Designing a minibinder against a YbjN domain-containing protein

The target was a YbjN domain-containing protein from Corynebacterium.

Target sequence: MAWFFNKKERPTAGPQLYPVTCEAVVSAIRAKGGDVHIDDAGFATTDVDGISVIIADSDNCVMLSVLTTADARIDDSPCDADRWVTAFNVNCIGPVMFTTTQPIDGHNATIVHADYRILGSPFALTEEQLTAEVVFGVNAVTEAIRGYIEGFDVGQSPWD

Starting binder sequence: MSEPLRLAEEVERMLDEGVDPNEVYSRAVSLLMDFLRAELDDDDGKEAIRRLKLVIFRAAREL

Computed backbone of the complex, before any changes:
């Protein structure tokens, strides 16, 4: 029952719509002057001021992901990293931040992540809308991780 | 090929070959921490770090 009430008088050709795919996201990044490396497994990365942004298909989404180590100089205070990402998620619309932790011989291996999902199938966007989503998403994940890196060392809140 | 890049490629191969993602994750994070502490700034070191971050991303989704 989608919009059949409009079928009687269809407008002339509207703007071209593009499926949201990893390839389309990579193309949008390259159009903005970004350099994208694609590995043999089909994962893509782009560098933004020393921060590697991963671009990957994830079911019905294209995922933009950045990650960094928690401070490993201590016997890892996952409470501090967990508190940081919780405060971020409560006070920011996105991206989503989280930690993953596995024990390594005598220490915890904790990674801080920031993920932004661009909804894919069945969505389609104009070229301009896709580019705006990509620019927003890349900035969102890089700013989130940069905020963690800079704020963690000085105890700064993620929303300062 | 430098030692950091060789080690990163070995962990990448472990994941590709279906080694337990928990083992791959732990190994990749251990190497990443070592390479960051060593402040590797040459092209091979930067590439090794990039590859390890991608391995961690992939493995973390299977934990």

All structures and binding effects described here were predicted by computation; none was measured in a laboratory.

1. The variant with L to V at position 54 behaved as an improved binder in the predictions and became the baseline. On the binder's third helix, both leucine and valine packed against target F43 and I54. With the partners unchanged, the contacts did not explain the gain, although the shorter side chain may have fitted this hydrophobic patch more comfortably.

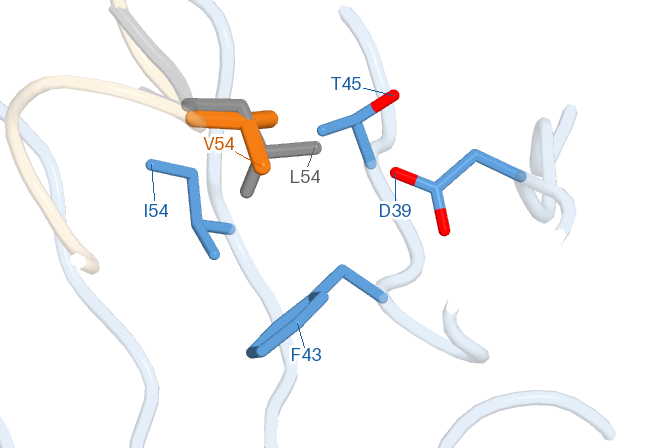
L to V at position 54, with the old side chain in gray, the new one in orange, and target D39, F43, T45 and I54 in blue. Only one of the repeated predictions is pictured each time, with dashes for its possible hydrogen bonds; some don't hold up in repeat predictions, and the text doesn't count them.

2. Built from that baseline, the variant with Y to L at position 25 was predicted to bind far more strongly and was carried forward. On helix 2, tyrosine had hydrogen-bonded to target T100, A109 and I111 and rested against all three and Q102. Leucine kept only Q102. Binder S26 and V29 gained contacts with that glutamine, binder I56 lost target I111, and binder R61 exchanged a salt bridge with target D115 for a hydrogen bond to the backbone of target D57. Removing the bulky ring perhaps let the helices settle better.

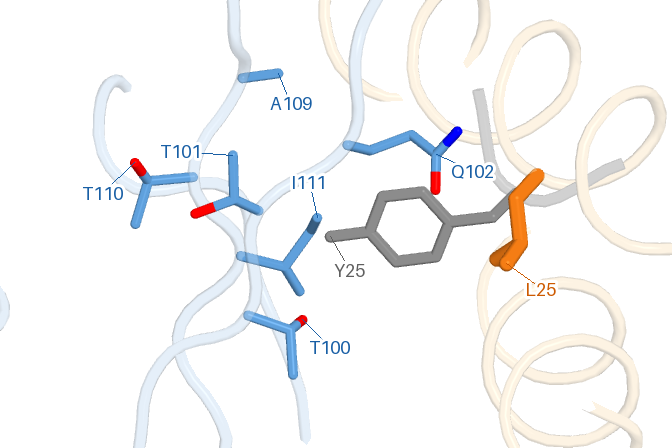
Y to L at position 25, beside target T100, Q102, A109 and I111.

3. Modelling V to R at position 29 suggested far poorer binding, so the baseline stood. This helix 2 valine had nestled against target Q102, I104 and I111, whereas the arginine variant could not be placed reliably on the target. A long, charged side chain probably did not suit such a compact, largely nonpolar site.

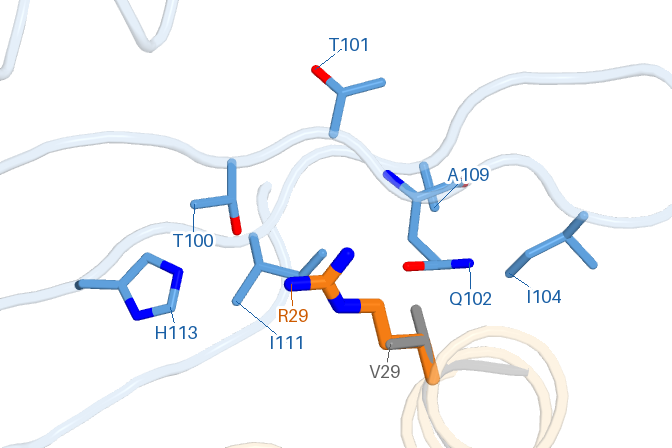
V to R at position 29, laid onto the earlier design's pose, near target Q102, I104 and I111.

4. The variant with M to S at position 33 was computed to be roughly equivalent to the baseline and was not kept. Methionine, on helix 2, had leaned on target T69; serine instead hydrogen-bonded to target D71. The new polar contact may have offset the lost packing.

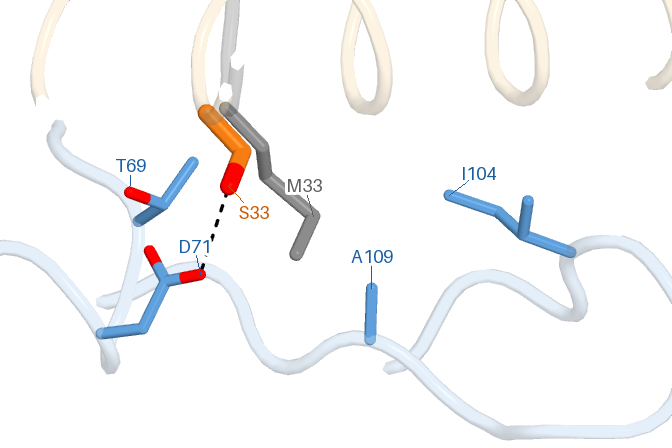
M to S at position 33, with target T69, D71, I104 and A109.

5. A variant combining R to Y at position 50 with F to L at position 57 was predicted to be a far weaker binder and was discarded. On helix 3, R50 had packed against and hydrogen-bonded to target H37 and T45, while F57 had covered target F43, I54, A56, M63 and S65. No dependable bound arrangement emerged for the variant. Either substitution could have removed an important support, and their effects could not be separated.

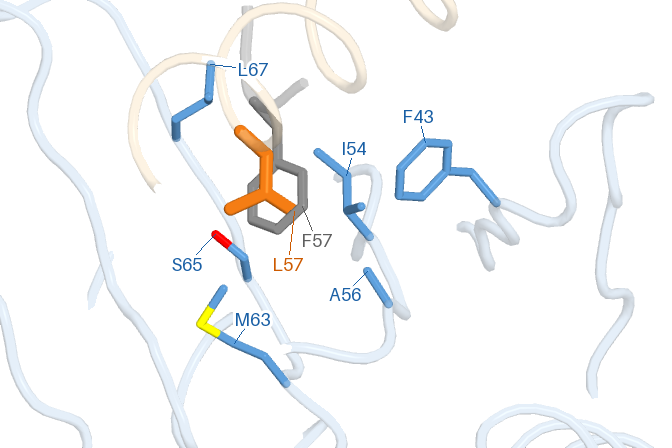
F to L at position 57, among target F43, I54, A56, M63 and S65.

6. Evaluating S to Q at position 26 together with K to F at position 53 gave a prediction of much poorer binding, and neither was retained. Binder S26 had hydrogen-bonded to target Q102 and the backbone of P103, whereas glutamine only grazed that strand. On helix 3, phenylalanine kept the lysine's packing against target L67 and added S52, while binder M33 reached target A109. The lost hydrogen bonds may have outweighed the extra packing, but neither substitution was tested alone.

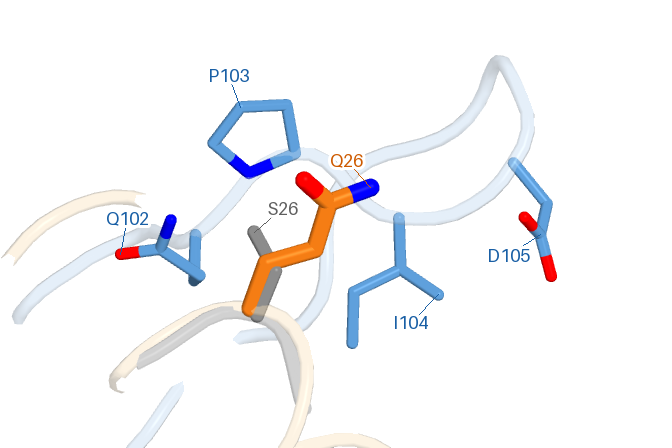
S to Q at position 26, alongside target Q102, P103 and I104.

7. The variant with L to F at position 36 behaved as a compromised binder in the model, leaving the baseline in place. Leucine, on helix 2, had lightly brushed target T68, T69 and A72, and phenylalanine brushed only the threonines. Binder E12 also moved away from target D39. These small changes did not clearly explain the loss, though the larger ring evidently found no firm packing.

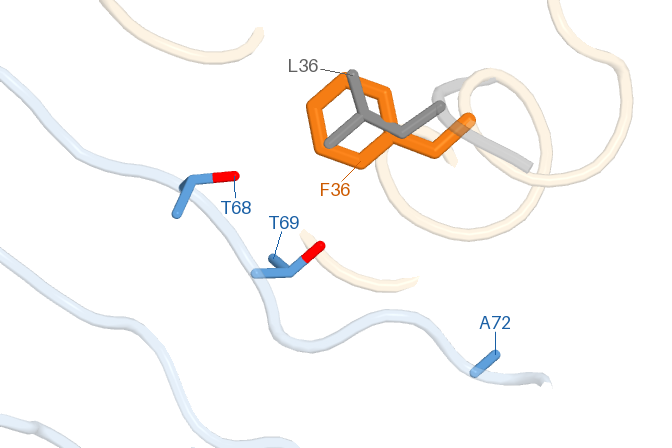
L to F at position 36, near target T68, T69 and A72.

8. The variant with K to Q at position 53 was predicted to be neither stronger nor weaker than the baseline, so lysine stayed. Both side chains lay against target L67, and glutamine added a hydrogen bond to its backbone. A new hydrogen bond need not bring a net gain, because both partners must first give up bonds to water.

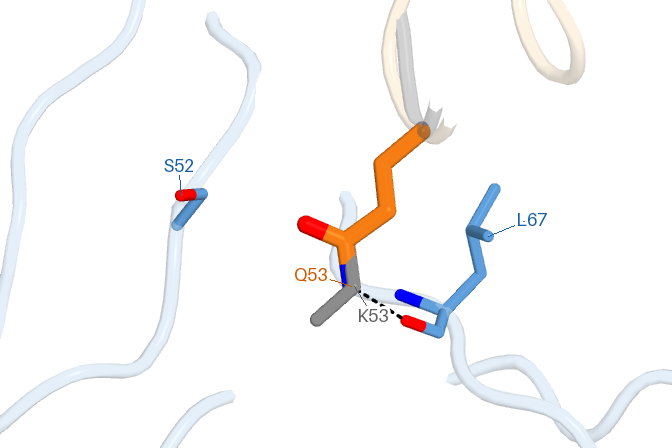
K to Q at position 53, beside target S52 and L67.

9. Modelling M to H at position 33 suggested poorer binding, and the substitution was dropped. Histidine packed against target T69 as methionine had, but the salt bridge between binder R37 and target D71 disappeared. The rigid ring may have been harder to accommodate than flexible methionine or small serine; the broken bridge could have been a symptom of that and not the cause of the loss.

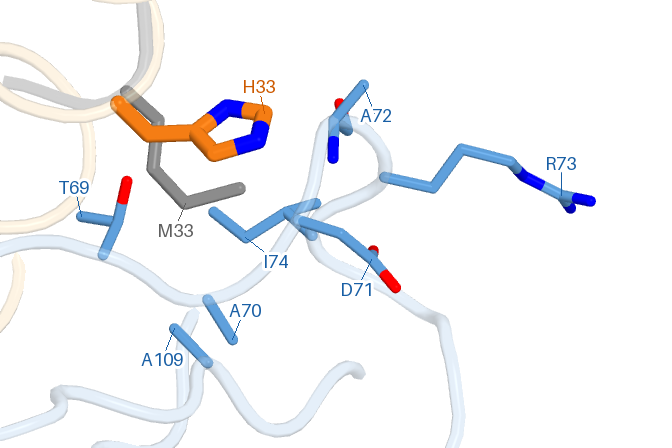
M to H at position 33, with target T69, D71 and A109.

10. The variant with V to N at position 29 behaved as a severely compromised binder in the predictions and was set aside. Asparagine still met target I104 and I111 and added a hydrogen bond to the backbone of A109, but it lost Q102. Other contacts shifted too: binder N22 replaced S26 in bonding to target Q102, and binder R50 lost its hydrogen bond to target H37. Together with the arginine result, this suggested that the site disfavored polar groups, even in a small side chain.

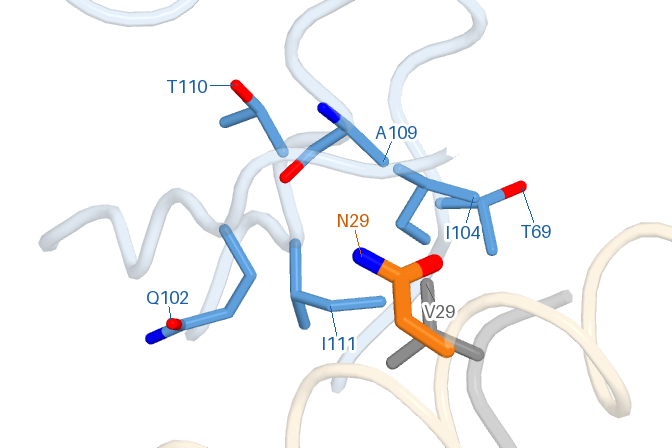
V to N at position 29, among target Q102, I104, A109 and I111.

11. Made from the same baseline, the variant with E to R at position 12 had about the same expected binding and was not adopted. Glutamate, on helix 1, had sat near the similarly charged target D39. Arginine removed that pairing but found no lasting partner, so the apparent repulsion had probably cost little.

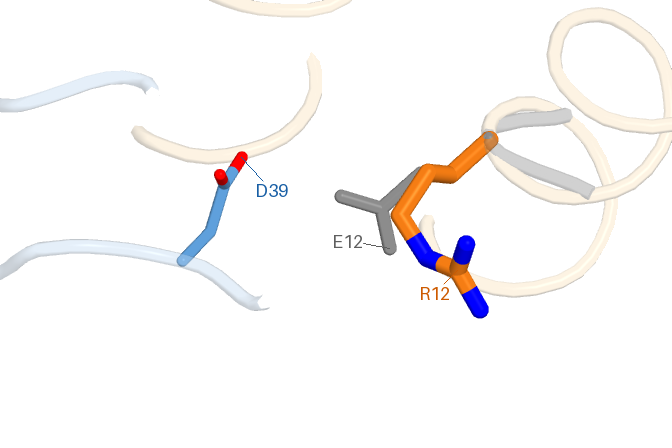
E to R at position 12, with target D39.

12. Modelling L to E at position 36 together with A to Q at position 60 suggested better binding, and both entered the baseline. Where leucine had only skimmed the surface, glutamate hydrogen-bonded to target T68 and T69, including the T69 backbone, and packed against T68 and A72. On helix 3, alanine had lacked a stable contact, whereas glutamine hydrogen-bonded to target T100. Binder M33 also gained target A109. Both new side chains plausibly suited the threonine hydroxyls, but neither could be credited alone.

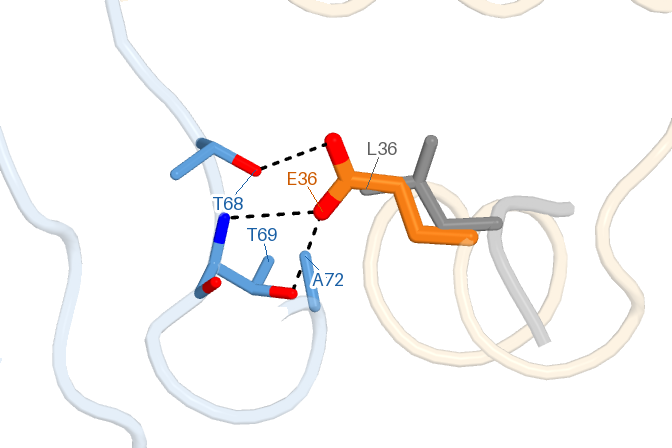
L to E at position 36, beside target T68, T69 and A72.

13. The variant with S to F at position 26 and L to R at position 32 was computed to be a much poorer binder and was rejected. Serine touched the target only lightly in this baseline, while phenylalanine packed against target P103, I104 and D105. Arginine, also on helix 2, extended the leucine's packing from target T69 to T68 and hydrogen-bonded to T69 and the L67 backbone. However, binder V29 lost target I111, and binder S30 lost target I104. The larger residues may have gained their contacts by displacing more useful ones.

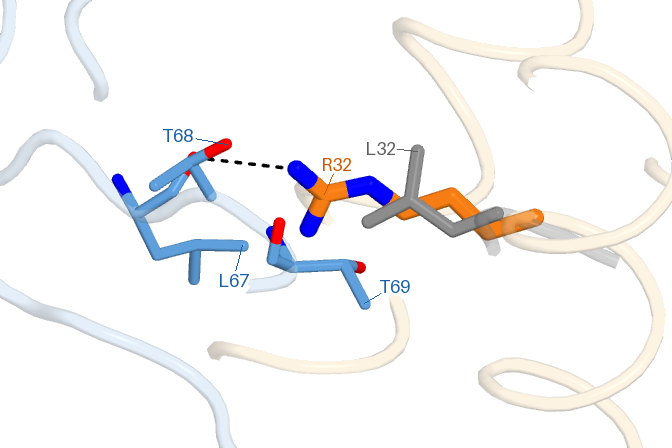
L to R at position 32, alongside target L67, T68 and T69.

14. The variant with S to T at position 26 was neither stronger nor weaker in the predictions, and serine remained. Threonine formed a hydrogen bond to target Q102, where serine had made glancing contacts with Q102, P103 and I104. The position seemed to have room for an extra methyl group without rewarding it.

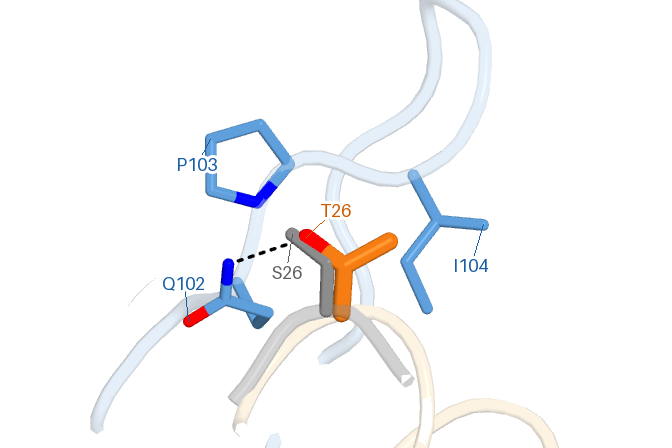
S to T at position 26, near target Q102, P103 and I104.

15. Computation on M to I at position 33 with R to Q at position 61 suggested essentially unchanged binding, so the baseline held. Isoleucine kept target T69 and traded A109 for D71. Glutamine, on helix 3, lost the arginine's hydrogen bond to the backbone of target D57. Meanwhile, binder E36 gained a salt bridge with target R73, and binder R37 bonded to the backbone of target D71. These changes may have cancelled, or each may have mattered little.

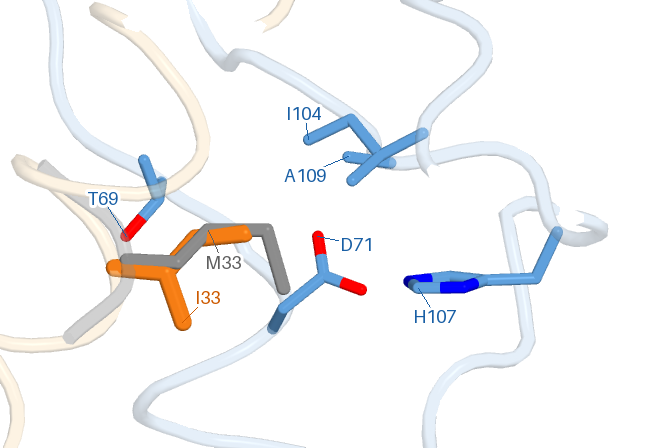
M to I at position 33, with target T69, D71 and A109.

16. The variant with F to K at position 57 behaved as a greatly compromised binder in the model and was discarded. Phenylalanine had spanned target F43, I54, A56, M63 and S65; with lysine, the binder's placement became uncertain. This mostly hydrophobic surface probably needed a broad nonpolar partner and offered little compensation for burying a charge.

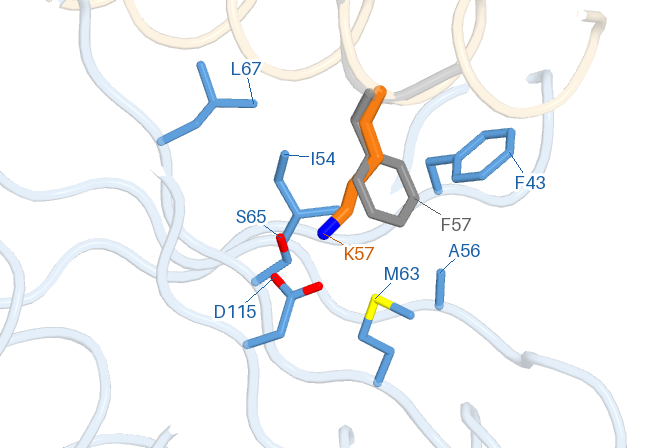
F to K at position 57, laid onto the earlier design's pose, among target F43, I54, A56, M63 and S65.

17. Derived from the baseline, the variant with R to K at position 50 was predicted to bind about equally well and was not carried forward. Lysine gave up the arginine's hydrogen bonds to target H37 and T45, but packed against T45 and S52 and formed a salt bridge with D47. A flexible, positive side chain apparently had alternative partners here.

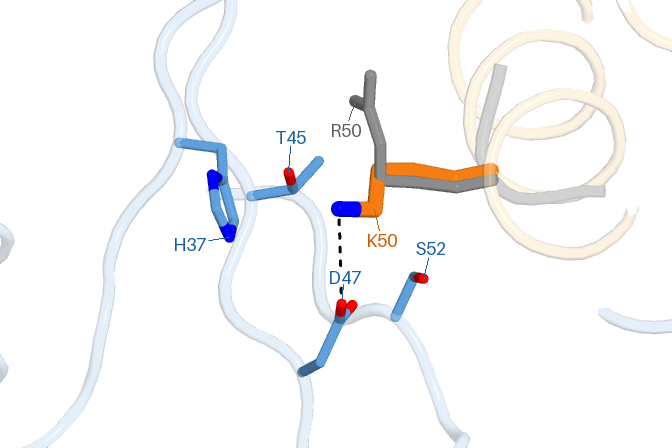
R to K at position 50, beside target H37, T45, D47 and S52.

18. Modelling L to Y at position 25 with E to N at position 36 suggested far poorer binding, and neither was kept. Tyrosine retained the packing against target Q102 and hydrogen-bonded to target T100, while binder Q60 lost its own bond to that threonine. Of the glutamate's contacts, the shorter asparagine preserved only a hydrogen bond to target T69. Binder V29 and S30 also lost target Q102 and I104, respectively. The result agreed with the earlier preference for leucine, although both substitutions may have contributed.

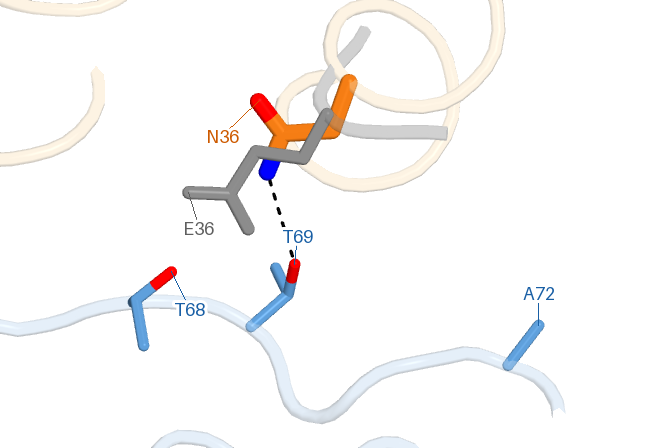
E to N at position 36, near target T68, T69 and A72.

19. The variant with R to Y at position 37 behaved much like the baseline in the predictions, so arginine stayed. On helix 2, it had formed a salt bridge with target D71, whereas tyrosine merely brushed target R73. That bridge therefore appeared dispensable.

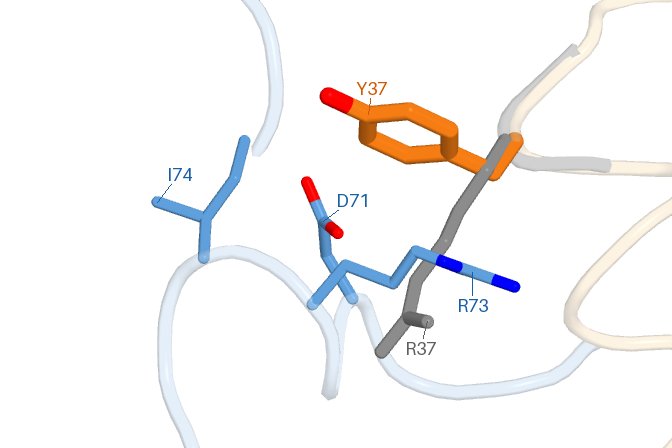
R to Y at position 37, with target D71, R73 and I74.

The best design overall carried L to V at position 54, Y to L at position 25, L to E at position 36 and A to Q at position 60. It was predicted to bind far better than the starting design, and its interface was modelled with confidence.

Final binder sequence: MSEPLRLAEEVERMLDEGVDPNEVLSRAVSLLMDFERAELDDDDGKEAIRRLKVVIFRAQREL

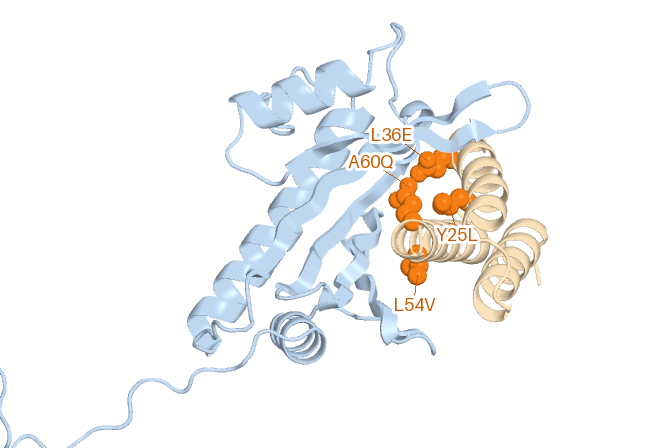
The final complex, with the target in pale blue, the binder in pale orange and the side chains that differ from the start as orange spheres.

For this target, the predictions favored a binder with nonpolar anchors on helices 2 and 3. Binder F57 and V54 covered the patch around target F43 and I54, with an aromatic ring preferred to lysine at position 57 and valine preferred to leucine at 54. Binder V29 supplied a small hydrophobic side chain against target I104 and I111, and leucine was much preferred to tyrosine at position 25, beside target Q102. Around these anchors, the predictions favored polar side chains long enough to reach the target's threonines: binder E36 at T68 and T69 and binder Q60 at T100, which helped when introduced as a pair.

The predictions tolerated binder R12, T26, S33, Y37, K50 and Q53 individually, without rewarding them. They argued against polar or charged residues at position 29, lysine at 57, histidine at 33 and phenylalanine at 36. Larger residues at 26, arginine at 32, asparagine at 36, tyrosine at 50, phenylalanine at 53 and leucine at 57 were also suspect, though they appeared only in paired substitutions. Overall, the predictions favored preserving the fit of the anchors over simply adding contacts.